# A nanobody against ferrous iron transport protein A

## The starting design

The starting design is a 117-residue nanobody (VHH) modelled against ferrous iron transport protein A from Pseudomonadaceae. All structures and binding outcomes here are computed, and none has been measured.

Target sequence: MHDLQAQRRYRIAGYRPGIGAAFRQRLFSMGLLPGAELQVRRVAPLGDPVQVDTRQCSLVLRRRDLAFLQLTPQD

Starting nanobody: QVQLQESGGGLVQAGGSLRLSCKASGIILSSLINTWYRQAPGKERELVALIQKSGTTYTVDSVKGRFTISRDNVQNTVYLEMNNLKPEDTAVYYCNAFDMSKGADYWGQGTQVTVSS

Computed backbone of the complex, before any changes:
């Protein structure tokens, strides 16, 4: 899950063990729960941070945070 | 004192069915997000199915159509009905409840499911 591609959609298949409860609570509040889709809009030139869209919002995530998400490409 | 107890695991032939139960005490499952995870030997624990407070469910693609998560709010129990079992479903299955308001996880001890060919 290290190579997210701009303009590609992903589904959250789960969270990796070790994800903190506080971070998972924040993800749930933003609609980033298992089963949700996100679209990578932009990956900054150094690969971090990553701009993603969900059905509910647009947000910016760090790669260290994304490392806890199990993402499945949708295309 | 919060406790989650899984039951219903065992040895089953491929094509068979099992129903896992996760009974909770000390918390009300319908007020939390309930998830079944599984972990096969040498693999990372993975999400299998989730049921939200609202009753909305999600099941991962690898078991979609074969596994169904449900919740009995009167019995304070979450179920995983597993049909058409395959050897690759062999794993320890864990029940998890997540309290979004407190940021707290509760885990069961797990139940072994073994599917023979």
């Amino acid at each position: 899950m290290h190579d997210l591609q701009a303009q590609r959609r992903y589904r959250i298949a789960g969270y990796r063990p070790g994800i903190g409860a506080a971070f998972r609570q924040r993800l749930f509040s933003m609609g980033l729960l298992p089963g949700a889709e996100l679209q990578v809009r932009r990956v900054a030139p150094l690969g971090d941070p990553v701009q993603v869209d969900t059905r509910q919002c647009s947000l910016v995530l760090r790669r260290r945070d994304l490392a806890f998400l199990q993402l499945t490409p949708q295309d | 004192q919060v406790q989650l107890q899984e039951s219903g695991g065992g040895l089953v032939q491929a094509g068979g069915s099992l129903r896992l139960s996760c009974k909770a005490s000390g918390i009300i499952l319908s007020s939390l997000i309930n998830t079944w995870y599984r972990q096969a030997p040498g693999k990372e624990r993975e999400l299998v199915a989730l049921i939200q407070k609202s009753g909305t469910t999600y099941t991962v693609d690898s078991v979609k159509g074969r596994f169904t998560i449900s919740r009995d709010n009167v019995q304070n129990t979450v179920y995983l009905e597993m049909n058409n079992l395959k050897p690759e479903d062999t794993a320890v299955y864990y029940c998890n409840a997540f309290d979004m308001s407190k940021g707290a996880d509760y885990w069961g001890q797990g139940t072994q499911v073994t599917v023979s060919s």

Numbering runs sequentially along each chain rather than following an antibody scheme, and every mutation is in the binder.

The binder's CDR3 lies along a target helix. F98 rests against target A21, R24, Q25 and F28, the backbone of M100 hydrogen-bonds to target Q25, and D105 forms a salt bridge with target R24. Binder M100 and I33, from CDR1, also meet target F28. In CDR2, L50, Q52 and Y58 cover the target's L33–G35 stretch. From the framework, L47 touches target G14 and P34, while E44 pairs with target R16 and leans on P17.

## CDR2 and the helix-facing side of CDR3

Trial 1, Y58Q+S101M, is less likely to bind than the start, by the model. Binder Y58 lies over target P34 and G35, whereas S101 only grazes target Q25. The variant cannot be placed reliably, so it is unclear whether the lost ring or the added methionine matters more.

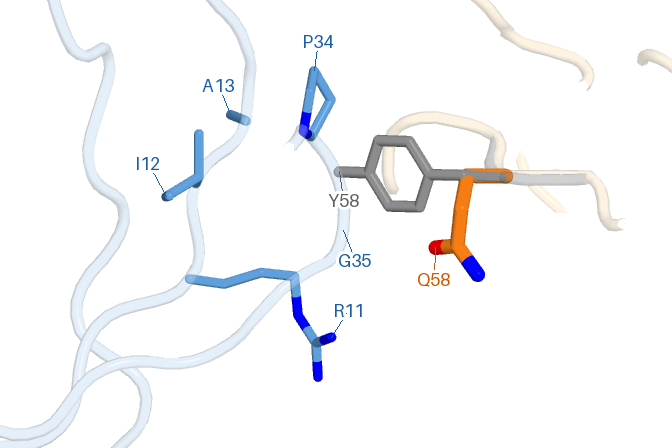
Y58Q laid onto the earlier pose near target A13, P34 and G35, with the old side chain gray, the new one orange and target residues blue. Only one of the repeated predictions is pictured each time, with dashes for its possible hydrogen bonds; the discussion ignores those that don't recur across predictions.

In trial 2, F98W+S101Y is expected to hurt. Both side chains grow beside target Q25, and no dependable pose emerges. Binder F98 already fits closely against the helix, so crowding is plausible.

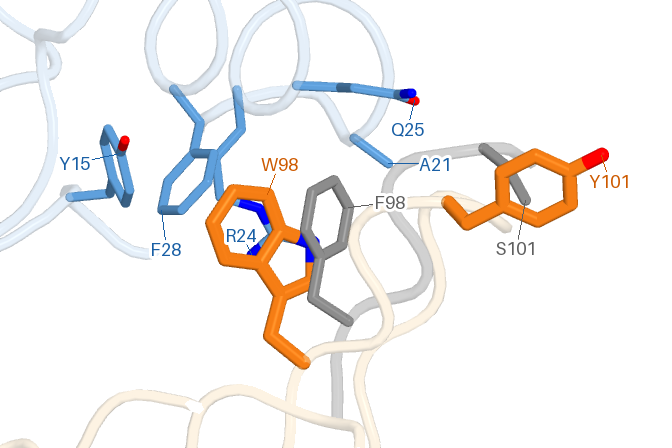
F98W+S101Y with target A21, R24, Q25 and F28.

Trial 3 tries L50M+F98S, which the model rates less likely to bind. Serine cannot cover the helix as a phenyl ring does, and methionine puts a more flexible chain by target P34. Either could explain the uncertain placement.

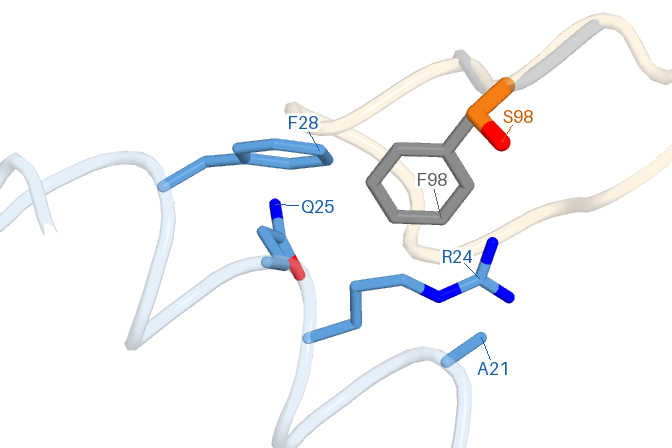
F98S laid onto the earlier pose beside target A21, R24, Q25 and F28.

F98L+D105W, trial 4, is also expected to hurt. Leucine stays hydrophobic but lacks the flat ring, and tryptophan cannot form the salt bridge to target R24. The model settles on no clear arrangement.

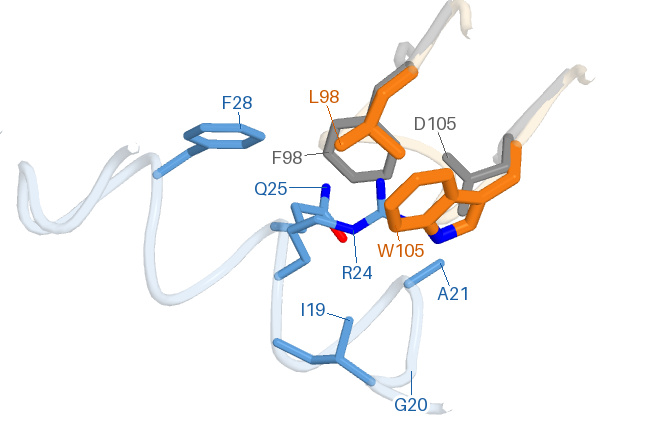
F98L+D105W laid onto the earlier pose near target A21, R24, Q25 and F28.

With S101A+D105W in trial 5, predicted binding becomes less likely. The pose is unresolved even with binder F98 intact. Since S101 has so little contact, replacing the acidic partner of target R24 is the likelier cause. The start remains the best design so far.

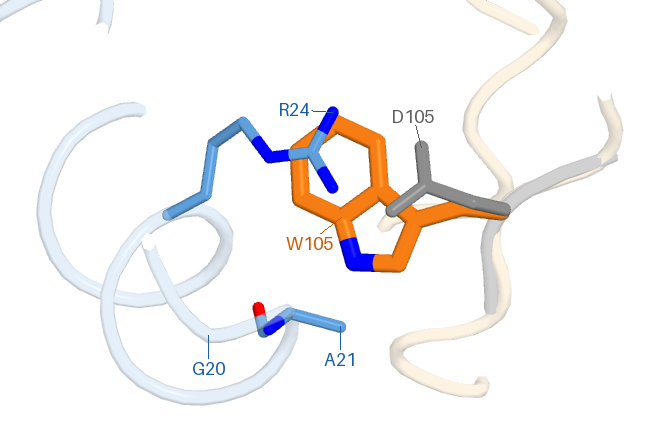
D105W laid onto the earlier pose beside target G20, A21 and R24.

## Around target Q25 and P34

Trial 6, L32N+G103A, is expected to help. Binder position 32 has no lasting target contact before or after. G103 only skims target A21 and Q25, whereas alanine sits against both. Its methyl group may fill a gap or steady the loop, though an indirect effect of L32N is possible. Both mutations carry forward.

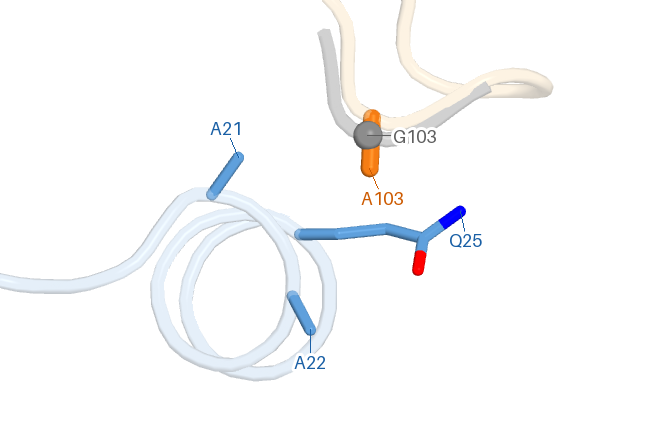
G103A with target A21, A22 and Q25.

Y58K+M100K in trial 7 is much less likely to bind than this new best design, by the model. Binder Y58 by now reaches target A13 as well as P34 and G35, and M100 touches F28 and S29. These largely nonpolar surroundings probably suit charged lysines poorly, and the variant finds no convincing pose.

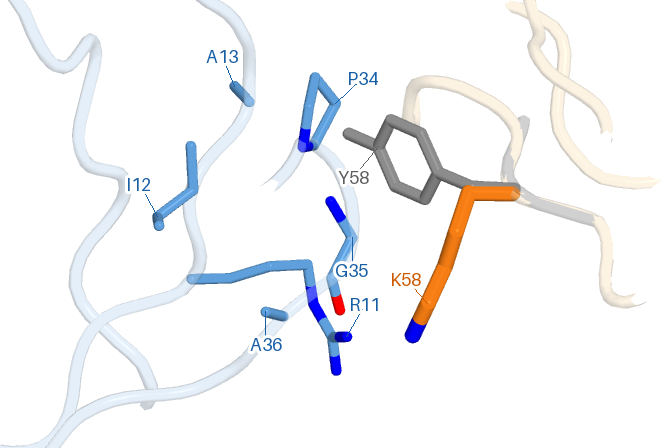
Y58K laid onto the earlier pose near target R11, A13, P34 and G35.

Trial 8 introduces M100I+A103I and is expected to hurt. Binder I100 keeps the backbone hydrogen bond and lies against target Q25 and F28, giving up S29. I103 meets target A21 and Q25 as alanine does, and Y58 gains a hydrogen bond to the target's A13 backbone. These contacts do not explain the decline.

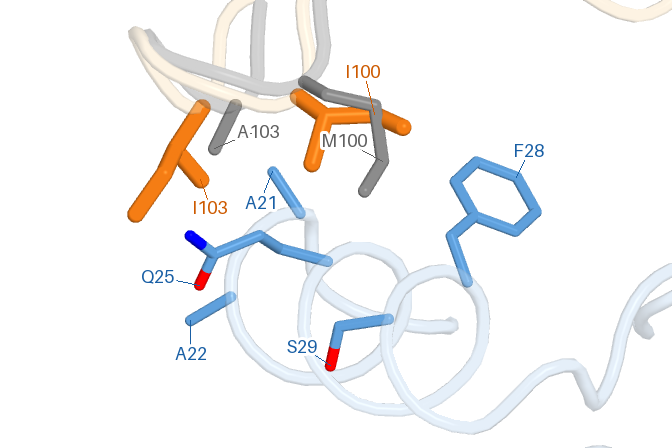
M100I+A103I with target A21, Q25, F28 and S29.

The model finds trial 9, Y58V+M100I, less likely to bind. Binder V58 retains target P34 but loses A13 and G35. I100 keeps its backbone bond to target Q25 without reaching F28 or S29. Thinner coverage at both sites may account for the result.

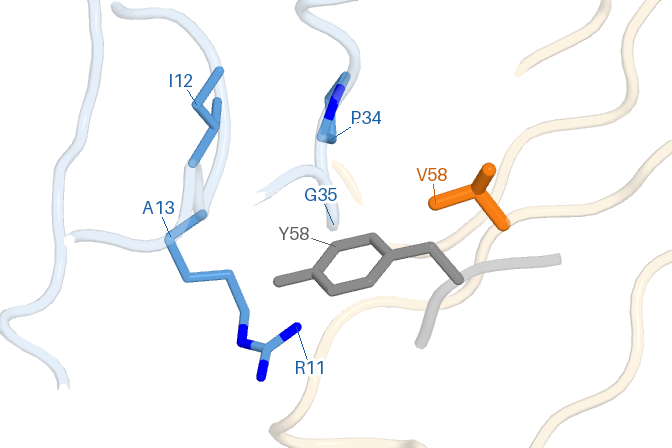
Y58V with target A13, P34 and G35.

In trial 10, Y58F+F98W is expected to hurt badly, and no trustworthy pose results. Binder position 58 loses only a hydroxyl, while 98 gains a larger ring against the helix. The echo of trial 2 casts suspicion on tryptophan without isolating it.

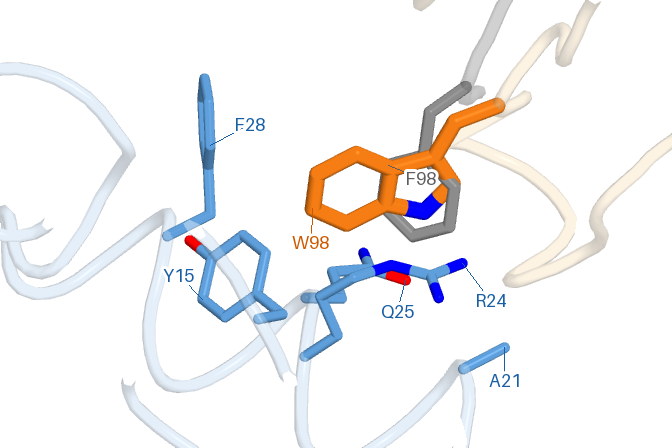
F98W with target Y15, A21, R24, Q25 and F28.

M100I+A103N, trial 11, makes binding far less likely by the model, which cannot position the variant with confidence. It differs from trial 8 only at binder position 103 and fares worse, suggesting that a polar amide suits the surface at target A21 and Q25 less than a hydrocarbon does.

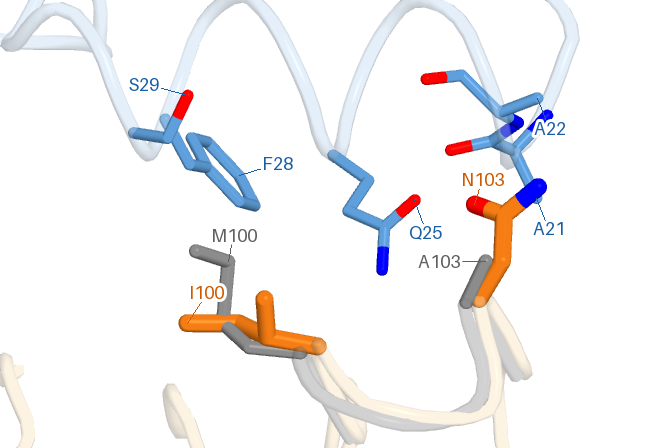
M100I+A103N laid onto the earlier pose near target A21, Q25, F28 and S29.

Trial 12 combines F98W+A103G and is expected to hurt greatly. It enlarges the binder's ring at the helix and removes the methyl that meets target A21 and Q25. The placement is uncertain, so any room freed by glycine does not appear to rescue tryptophan.

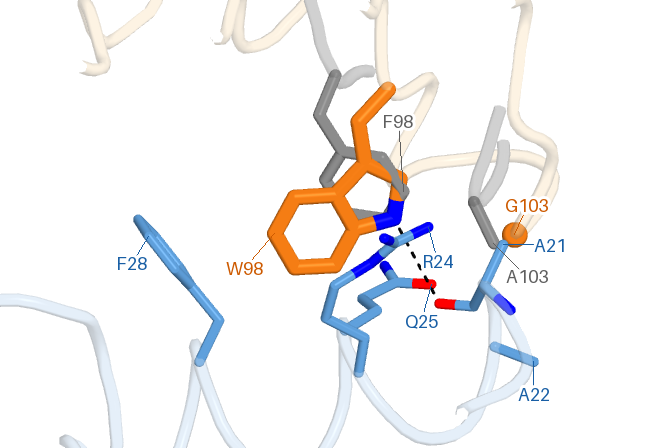
F98W+A103G with target A21, R24, Q25 and F28.

## Binder position 58 and the CDR3 loop

Y58S+M100I in trial 13 is more likely to bind, by the model. Binder S58 touches target L33 and hydrogen-bonds to the P34 backbone. I100 keeps its backbone bond and lies against target Q25, F28 and S29. Binder L50 shifts from target P34 to F28 and L33, and L47 leaves P34 and gains Y15.

Trial 9 differs only in having valine at 58, so serine makes the difference between them. Its small size and hydrogen bond probably let CDR2 settle differently. Both mutations join the best design so far.

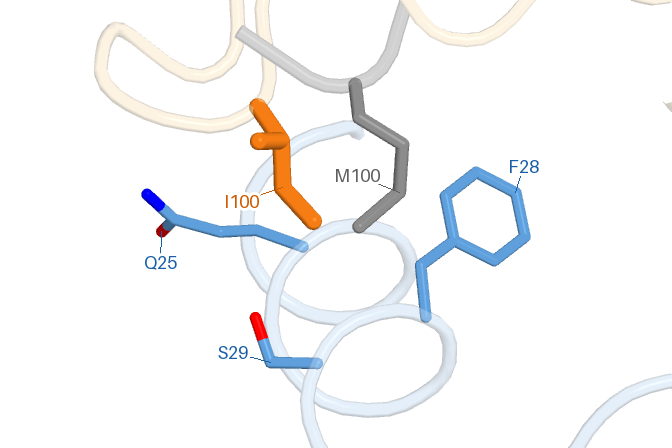
M100I with target Q25, F28 and S29.

Trial 14, I100T+D105Y, is expected to hurt severely. Threonine brings a hydroxyl to the binder's hydrophobic contact with target F28, and tyrosine removes the charge paired with R24. Either might underlie the unresolved pose.

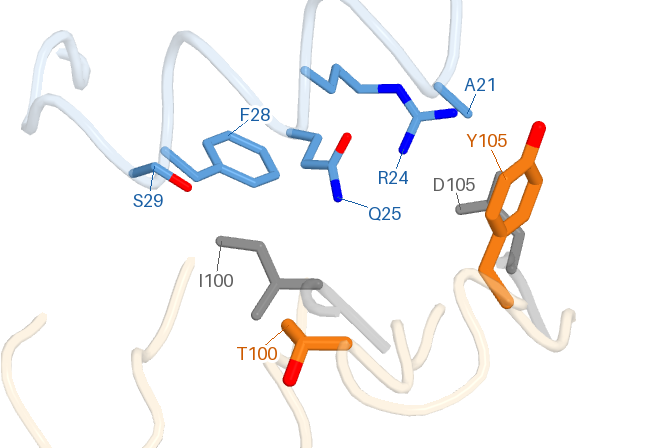
I100T+D105Y laid onto the earlier pose near target R24, Q25, F28 and S29.

By the model, S58R+A103L leaves trial 15 much less likely to bind. Arginine puts a long, charged chain where serine fits beside target L33 and P34, and leucine adds bulk near A21 and Q25. Without a reliable pose, their effects cannot be separated.

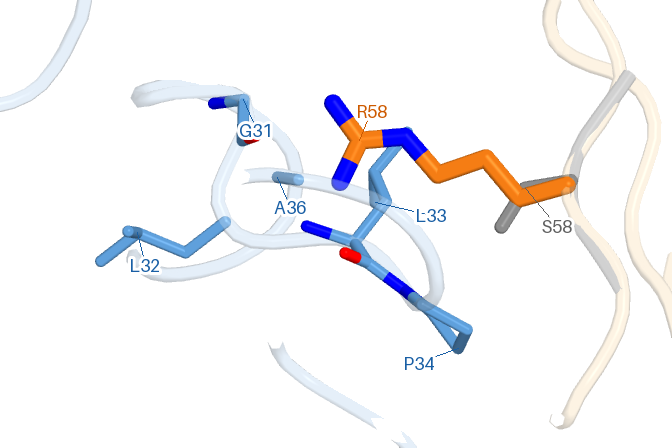
S58R laid onto the earlier pose beside target L32, L33 and P34.

A large setback is predicted for trial 16, S58A+I100S. Alanine lacks the hydroxyl that can bond to the target's P34 backbone, and serine offers little hydrophobic surface to F28. The placement is again doubtful, suggesting that small size alone is not enough at these two positions.

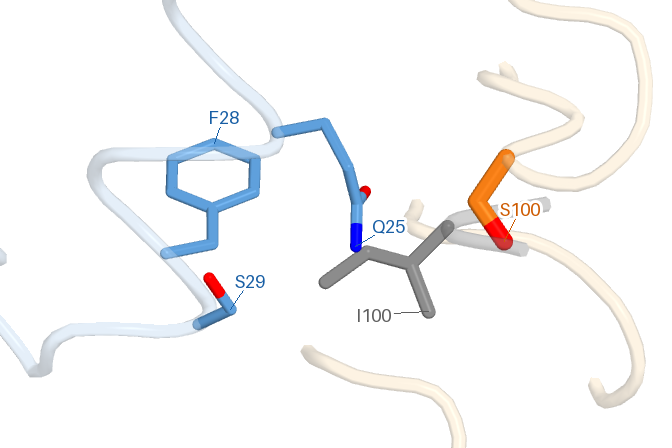
I100S with target Q25, F28 and S29.

## Around target F28 and L33

L50M+T59K in trial 17 is expected to hurt considerably. Binder M50 keeps target F28 but trades L33 for P34, and K59 loses threonine's faint contact with P34. Binder S58 also loses target L33, V60 loses G14, and L47 swaps Y15 for P34. A regained salt bridge from binder E44 to target R16 does not compensate. Much of the trial 13 rearrangement is reversed, which may explain the drop.

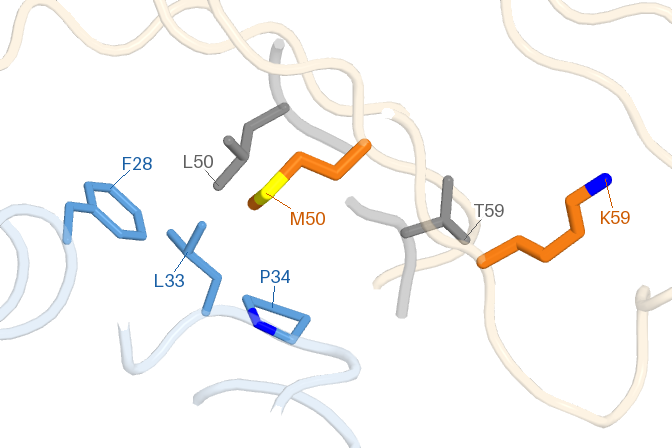
L50M+T59K with target F28, L33 and P34.

Trial 18, I33L+F98I, is far less likely to bind by the model, with no well-defined pose. Both mutations reshape the binder's contact with target F28. As with leucine at 98, an aliphatic chain may be a poor substitute for the ring, although I33L could contribute.

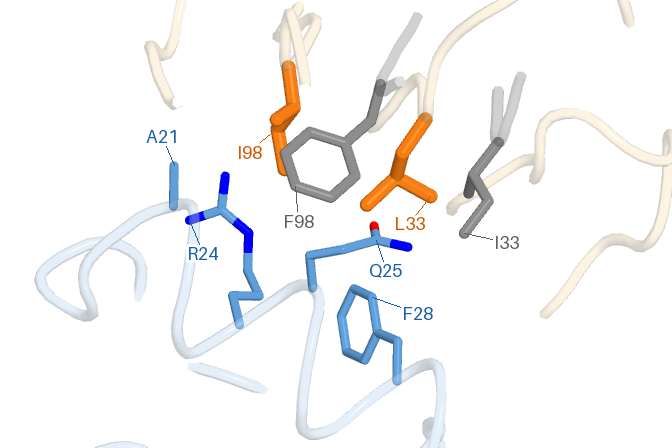
I33L+F98I with target A21, R24, Q25 and F28.

In trial 19, I33V+A103I is expected to help. Binder V33 still meets target F28, and I103 still meets A21 and Q25. Binder Q52 gains a hydrogen bond to the target's F28 backbone, while I100 loses F28 and S29. The shorter valine may let CDR2 approach the helix, but neither mutation is isolated. A103I also appears in the unfavorable trial 8, so its value may depend on its neighbors. Both mutations are kept.

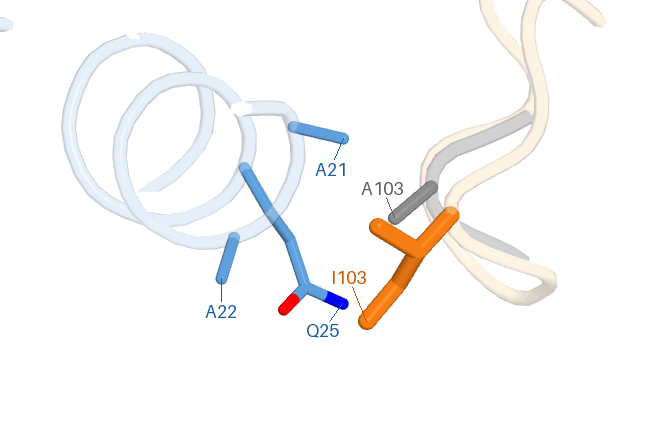
A103I with target A21, A22 and Q25.

## What the predictions favor

The best design overall comes from trial 19 and carries L32N+I33V+Y58S+M100I+G103I. It has a confidently modelled interface and is predicted to be far more likely to bind than the start.

Final nanobody: QVQLQESGGGLVQAGGSLRLSCKASGIILSSNVNTWYRQAPGKERELVALIQKSGTTSTVDSVKGRFTISRDNVQNTVYLEMNNLKPEDTAVYYCNAFDISKIADYWGQGTQVTVSS

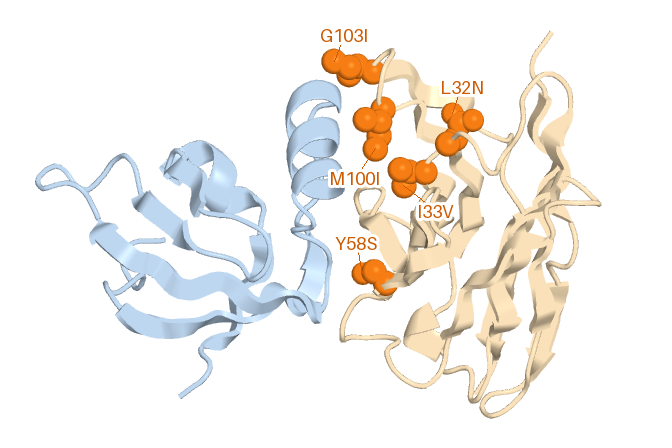
The final complex, with the target pale blue, the binder pale orange and side chains that differ from the start as orange spheres.

On the target helix, the predictions favor phenylalanine at binder position 98 and aspartate at 105, paired with target R24. Every variant replacing either does worse, though always alongside another mutation. Binder position 100 suits methionine or isoleucine, with its backbone bonded to target Q25. Position 103 suits alanine or, in the final setting, isoleucine against target A21 and Q25.

Around target F28, L33 and P34, the favored arrangement has valine at binder position 33, leucine at 50, and Q52 and S58 hydrogen-bonding to the target backbone. The framework extends the interface, with L47 on target Y15, V60 on G14 and P34, and E44 on P17. Binder D61 forms a salt bridge with target R11 and a backbone hydrogen bond with A13. Binder K64 sits near the like-charged R11, a possible liability that remains untested.

The predictions argue against larger, smaller or aliphatic replacements at binder position 98, aromatics at 105, polar or charged side chains at 100, asparagine at 103, methionine at 50, and long basic residues at 58. Because the mutations all come in pairs, most of these cautions are inferences about the individual residue.